Substitutions in an antibody Fv directed at a Streptomyces KOW domain-containing protein

The target was a KOW domain-containing protein from Streptomyces.

Target sequence: MSKNPGAAEPDHVPHTQEIGELRAGQRVTVTGKDTRGYSVTRTGRILAAPRKVMAQDWGKRVKRWRLHVSDEPDAMPAHSNSVATPLNATAELLPDA

Starting Fv, with VH and VL each numbered sequentially: VH: QVQLVQSGAEVKKPGSSVKVSCKASGGSISKSQISWVRQAPGQGLEWMGWIVAKPDLPNYAQKFQGRVIITADESSNTAYMELNSLKSEDTAVYYCAKDLIVKDPSGKLRMTGAFDIWGQGTMVTVSS VL: DIVLTQTPLSLPVSLGDQASISCRSSQSLLYSNGNNFLHWYLQKPGQSPKLLIYKASNRFSGVPDRFSGSGSGTDFTLKISRVEAEDLGVYFCSQYRVGVPYTFGAGTKLELK

Predicted structure:
Amino acid sequence: MSKNPGAAEPDHVPHTQEIGELRAGQRVTVTGKDTRGYSVTRTGRILAAPRKVMAQDWGKRVKRWRLHVSDEPDAMPAHSNSVATPLNATAELLPDA
Amino acid sequence: QVQLVQSGAEVKKPGSSVKVSCKASGGSISKSQISWVRQAPGQGLEWMGWIVAKPDLPNYAQKFQGRVIITADESSNTAYMELNSLKSEDTAVYYCAKDLIVKDPSGKLRMTGAFDIWGQGTMVTVSS
Amino acid sequence: DIVLTQTPLSLPVSLGDQASISCRSSQSLLYSNGNNFLHWYLQKPGQSPKLLIYKASNRFSGVPDRFSGSGSGTDFTLKISRVEAEDLGVYFCSQYRVGVPYTFGAGTKLELK
Repeated sequence: MSKNPGAAEPDHVPHTQEIGELRAGQRVTVTGKDTRGYSVTRTGRILAAPRKVMAQDWGKRVKRWRLHVSDEPDAMPAHSNSVATPLNATAELLPDA
Repeated sequence: QVQLVQSGAEVKKPGSSVKVSCKASGGSISKSQISWVRQAPGQGLEWMGWIVAKPDLPNYAQKFQGRVIITADESSNTAYMELNSLKSEDTAVYYCAKDLIVKDPSGKLRMTGAFDIWGQGTMVTVSS
Repeated sequence: DIVLTQTPLSLPVSLGDQASISCRSSQSLLYSNGNNFLHWYLQKPGQSPKLLIYKASNRFSGVPDRFSGSGSGTDFTLKISRVEAEDLGVYFCSQYRVGVPYTFGAGTKLELK
């Protein structure tokens, strides 16, 4: 049987989920922009339910999802754990560690 | 010393809404996580949600999602909890409470999950 | 949700007695960083709860040293070495884990015999 760490057993296949369906406490890997606009990939628990924010994108006001993601069990929401995504983005769900 | 002072008692009819205020003094709510916790008569404590005023981020208990709105106003140093579609089972004392935030050795802020400062409580009675 | 079960529900004492209150969690409260996120409060009649112990064993500022907390994982204990009149009231344990609602034990009433 071929080995796949992300889908090791028949019932443990990696899943993706739309950002708007995520809830606080789910562990994810998500890619988006940090508060300075740089690309970032964050892995960890979602600290609070994603919320829609308005952002500037080439002079237009566009909606984004904002998340705060950290693998630290006592983290507070902060710029250092923020990620903003397009509304149609998804995240990879991870098992609890 | 941070203190939290809440608005006065309310008597409400079923189906209406209530908005309870929680004014902080002795410190800024922008550096705090404020939770709302209620206690029905003869029952224990029930967490409803929290807000971090900066970056203006609420988080709601699943039971209250869709009925509760938690906000913060930095200019008045006040947090608010609004509970909609009231039912008789919502009769309770509503508390605001501040999470005890500590700094780790690197200077990062850490939640403890413990509430070090509590408001005095606001009785909300829902009756026809 | 994580359920916290306190025993006993009522604890009659005489002043000067040692008192011991148990809190058991339906899931481990020990995080990978070695901390137990289990807390203790006292609520006196007509008052808001007051923090006594945070993260299982840390005495909050201003709390007398006759209060101590211990335990790890799923089993936790609050001890009062010598009960004073100001200690009477209802004791709650609580827990918080990122992404799980804050939950509270049902309480233990410490009262005079």

All structures and effects on binding were predicted by computation, and none was measured.

The first variant, VH R110Y, replaced a CDR-H3 arginine that formed salt bridges with target Glu72 and Asp74. Predicted binding was far weaker than for the starting design. The variant could not be placed on the target with confidence, but losing the positive charge beside these acidic residues was the likely cause.

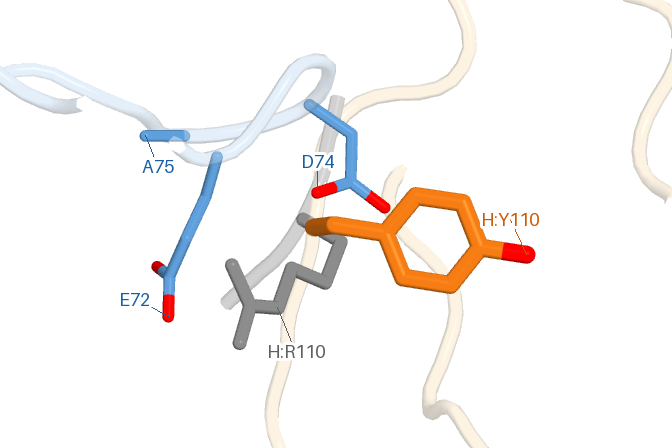
VH R110Y overlaid on the earlier pose, with the old side chain in gray, the new one in orange, and target Glu72, Asp74 and Ala75 in blue. These views use one predicted model apiece and draw its polar contacts as dashes; the text follows the consensus of the predictions, so the two can differ.

VH L109W enlarged the preceding residue, which only grazed target Met76. The substitution was expected to hurt. Tryptophan found no consistent partner on the target, so it apparently added bulk without adding useful packing.

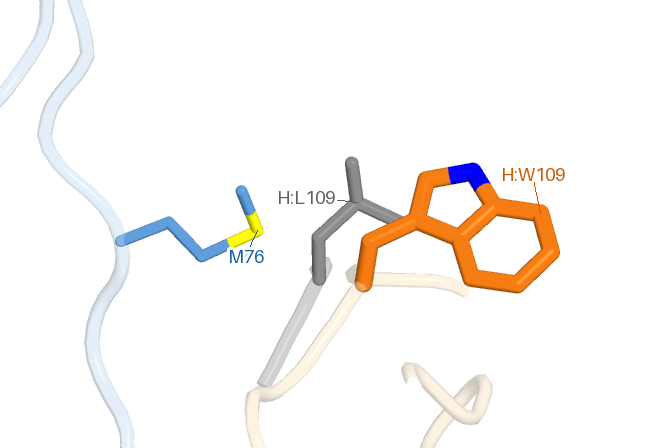
VH L109W beside target Met76.

In CDR-H2, VH L57N changed a leucine that lay against target Ala48, Arg51, His68 and Pro77. Predicted affinity was lower. Asparagine kept only Ala48, which VH Asn59 no longer reached, although VH Met111 gained contact with target Asp74. A polar amide probably filled this patch less well than the branched hydrocarbon.

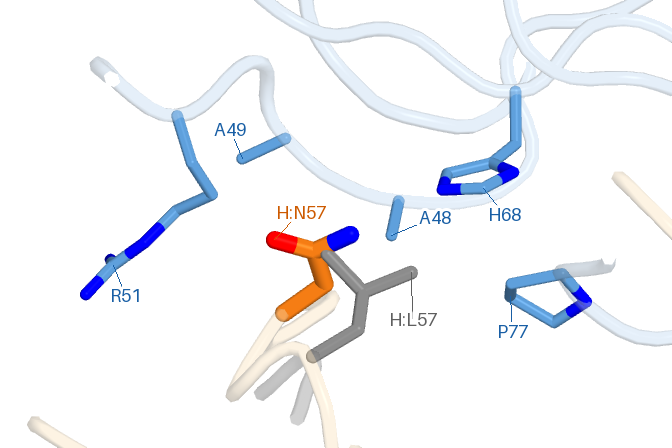
VH L57N with target Ala48, Ala49, Arg51, His68 and Pro77.

VL V98W replaced a CDR-L3 valine resting on target Leu47 and Pro73, and was predicted to be damaging. Tryptophan retained both contacts, reached target Arg45 and hydrogen-bonded to the Pro73 backbone. These gains did not explain the result, although the large ring may have been difficult to accommodate.

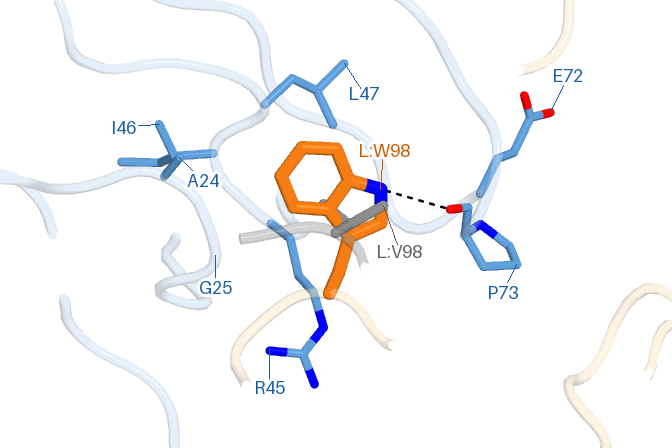
VL V98W among target residues including Arg45, Leu47 and Pro73.

VH I101W altered a CDR-H3 isoleucine in contact with target Met76. Weaker binding was predicted. Tryptophan touched the same methionine, and the contacts offered no clear reason for the decline.

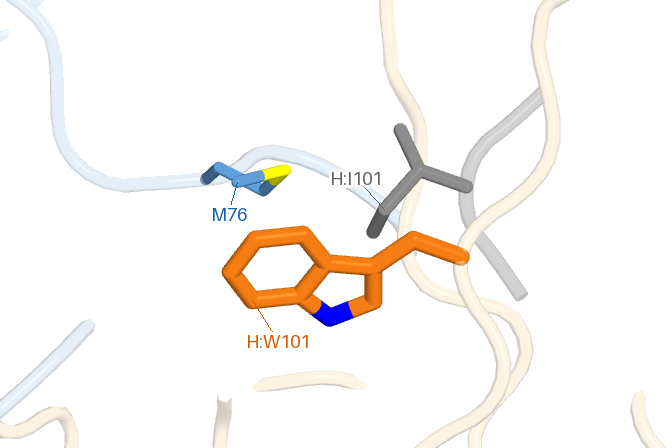
VH I101W next to target Met76.

VL G99F added an aromatic side chain to a CDR-L3 glycine that lightly brushed target Ala24 and Gly25. This was predicted to be severely damaging, and no reliable pose emerged. The loop may have needed the small size or backbone freedom of glycine.

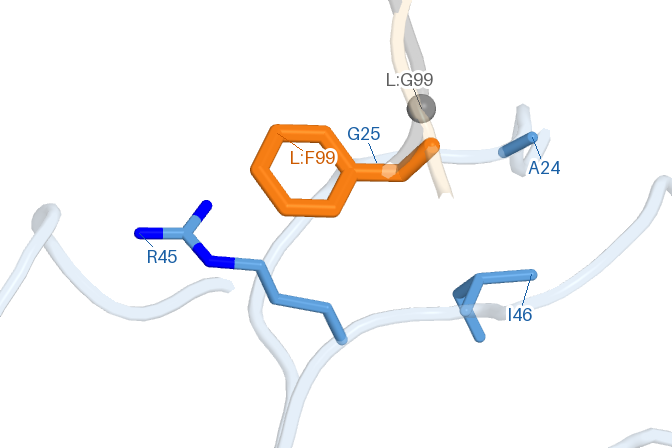
VL G99F with target Ala24, Gly25, Arg45 and Ile46.

VH M111L, still made on the starting design, changed a CDR-H3 methionine that touched target Met76 and shared a backbone hydrogen bond with Asp74. Predicted affinity was higher, and this variant became the current lead. Leucine preserved both interactions and also packed against Asp74. Methionine had gained that contact in several unfavorable variants, so the benefit may have come instead from the more compact, less flexible shape of leucine.

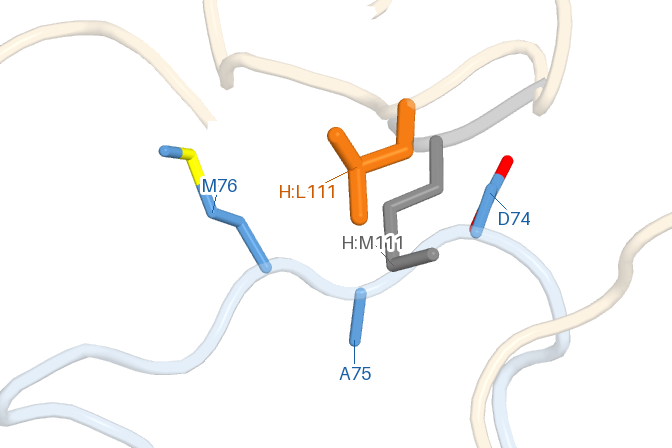
VH M111L alongside target Asp74, Ala75 and Met76.

VL V98S returned to the CDR-L3 valine, which in the current lead touched target Leu47, Pro73 and Asp74 and formed a backbone hydrogen bond with Pro73. The substitution was expected to help and was carried forward. Serine kept that bond but exchanged the packing contacts for one with target Ala75, also hydrogen-bonding to its backbone. A small polar residue seemed well suited to approaching the main chain of this loop.

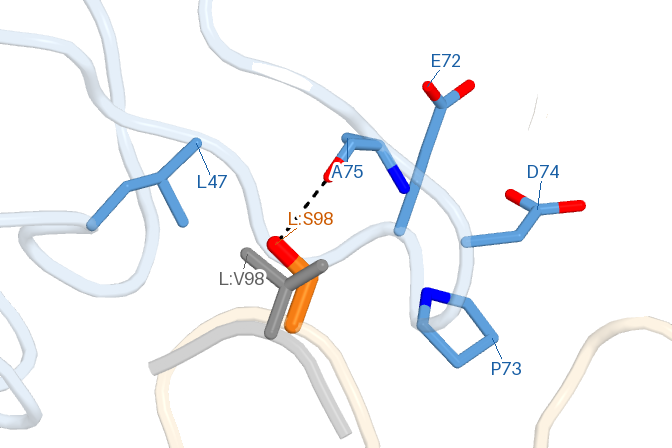
VL V98S with target Leu47 and Glu72 to Ala75.

VL S98H then replaced this serine, with its hydrogen bonds to target Pro73 and Ala75. Predicted binding was much weaker than for the current lead. Histidine retained both bonds and touched target Leu47, Pro73 and Asp74, but the pose shifted. Although new contacts formed elsewhere, VH Leu57 lost target Pro77, VH Asn59 lost target Ala48, and VL Arg97 lost its hydrogen bond to the backbone of target Asp71. The ring probably fitted only at the expense of the surrounding interface.

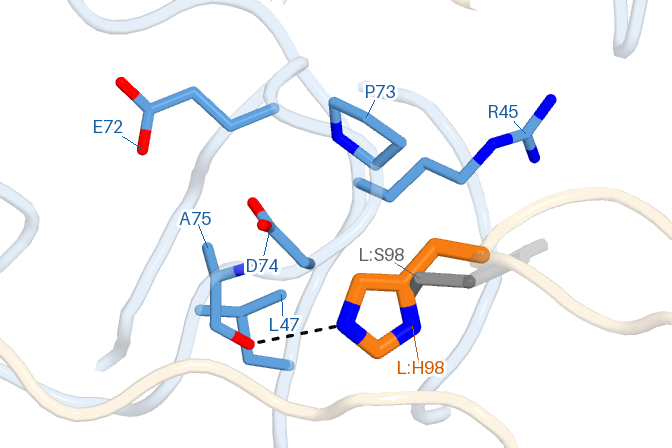
VL S98H near target Leu47 and Pro73 to Ala75, with the earlier binder overlaid on the new pose.

VL S98L put a hydrophobic residue in place of the same serine beside target Ala75. This was expected to hurt greatly. Leucine lay against target Leu47 and Pro73 but made neither hydrogen bond, and VL Arg97 lost its contacts with target Asp71 and Pro73. Taken together, the variants at this position suggested that small size combined with polarity mattered more than added packing.

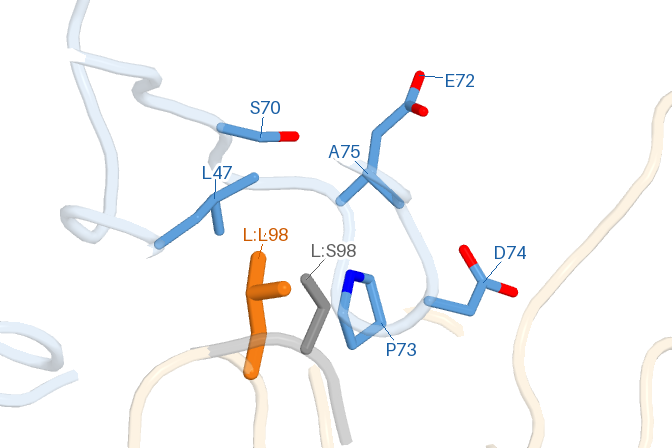
VL S98L with target Leu47, Ser70 and Glu72 to Ala75.

In CDR-H1, VH K31T shortened a lysine in marginal contact with target Met76. Predicted affinity was essentially unchanged, and the lysine was kept. Threonine remained just as peripheral, suggesting that neither length nor charge mattered much here.

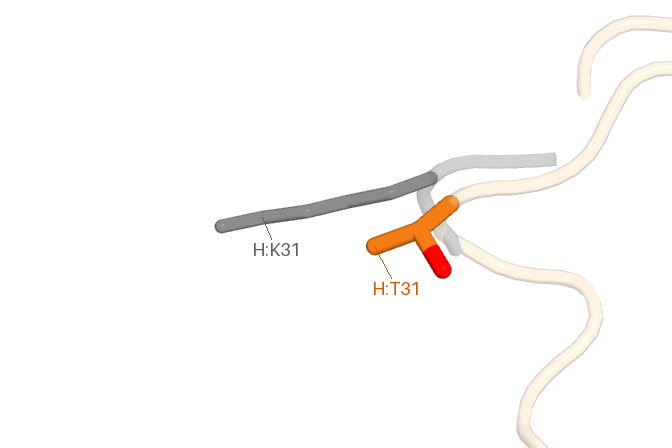
VH K31T, with no target residue near enough to be drawn.

VH P55L replaced a CDR-H2 proline whose backbone hydrogen-bonded to target Arg51. It was predicted to be advantageous and was incorporated into the current lead. Leucine maintained the bond and reached target Pro77, probably extending the hydrophobic surface that CDR-H2 presented to that ring.

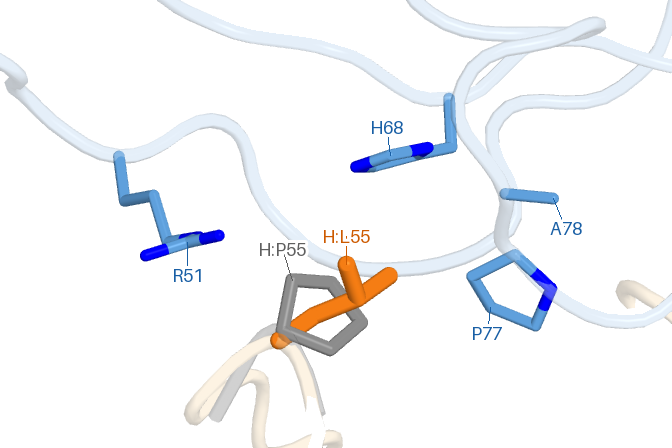
VH P55L with target Arg51, His68, Pro77 and Ala78.

VH D56S changed the adjacent aspartate, which scarcely met target Arg51. Predicted binding stayed about the same, and the substitution was not retained. The serine backbone hydrogen-bonded to Arg51, a gain perhaps offset by the loss of negative charge near the arginine.

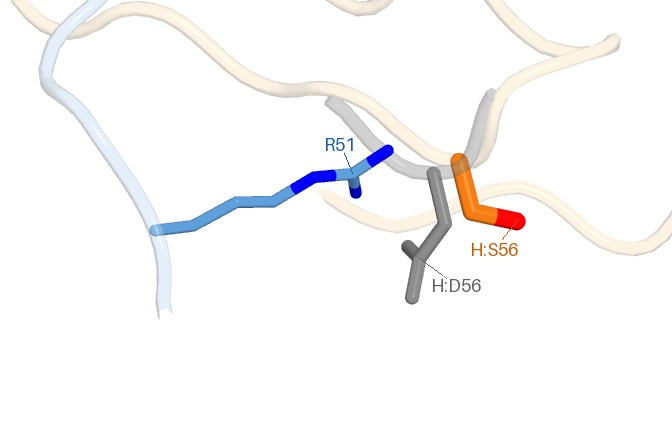
VH D56S beside target Arg51.

VL V100M lengthened a CDR-L3 valine that had no persistent contact with the target. It was predicted to be tolerated but neutral, leaving the current lead in place. Methionine reached target Gly25 and Arg45, and VL Gly99 gained a backbone hydrogen bond with Gly25. Why these additions brought no benefit was unclear.

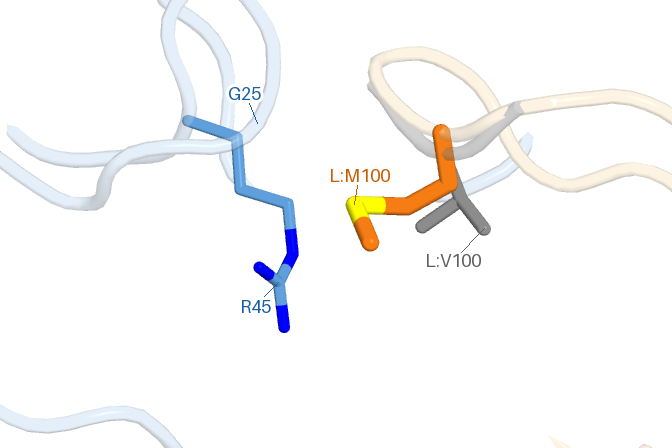
VL V100M with target Gly25 and Arg45.

In CDR-L1, VL F37Y added a hydroxyl to a ring lying against target Pro73 and Asp74. Little changed in predicted affinity, and phenylalanine was kept. Tyrosine touched only Pro73, and its hydroxyl apparently found no hydrogen-bonding partner on the target.

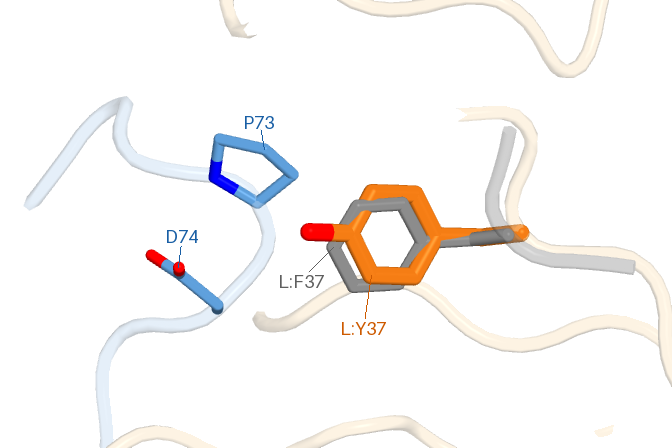
VL F37Y next to target Pro73 and Asp74.

The best design combined VH P55L + M111L with VL V98S, and its predicted binding was far stronger than that of the starting Fv, with a confidently modelled interface.

Final Fv: VH: QVQLVQSGAEVKKPGSSVKVSCKASGGSISKSQISWVRQAPGQGLEWMGWIVAKLDLPNYAQKFQGRVIITADESSNTAYMELNSLKSEDTAVYYCAKDLIVKDPSGKLRLTGAFDIWGQGTMVTVSS VL: DIVLTQTPLSLPVSLGDQASISCRSSQSLLYSNGNNFLHWYLQKPGQSPKLLIYKASNRFSGVPDRFSGSGSGTDFTLKISRVEAEDLGVYFCSQYRSGVPYTFGAGTKLELK

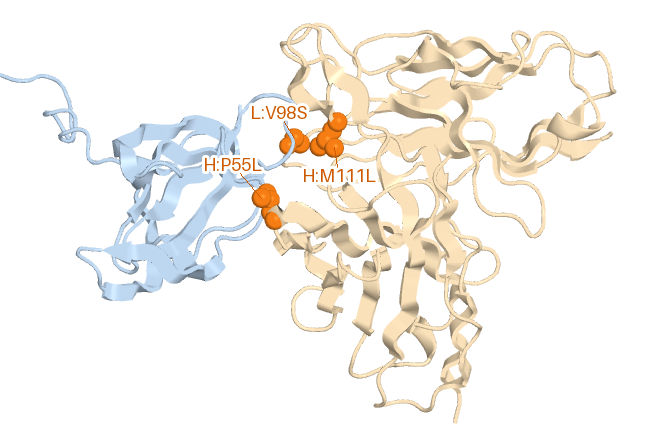
The final complex, with the target in pale blue, the binder in pale orange, and the side chains from VH P55L + M111L and VL V98S as orange spheres.

Overall, the predictions favored a binder fitted closely to the target loop from Asp71 to Pro77. Its acidic Glu72 and Asp74 called for a positive side chain, supplied by VH Arg110, while a compact hydrophobic residue, VH Leu111, covered Asp74 to Met76 and maintained a backbone hydrogen bond. Target Pro77 was surrounded by VH Trp50, Val52, Leu55 and Leu57, with leucine preferred over proline at 55 and over asparagine at 57. VL Tyr31, Asn33, Phe37 and Arg97 gathered around target Pro73, and VL position 98 fared best as a small polar serine bonded to the backbone of target Pro73 and Ala75.

The predictions disfavored exchanging the charge at VH 110 for an aromatic ring, introducing tryptophan at VH 101 or 109 near target Met76, and placing bulky residues at VL 98 or 99. The substitutions at VH 31 and 56 and VL 37 and 100 made little difference. Additional contacts alone were a poor guide, as the favored side chains matched the local size and polarity of the target while preserving existing backbone hydrogen bonds.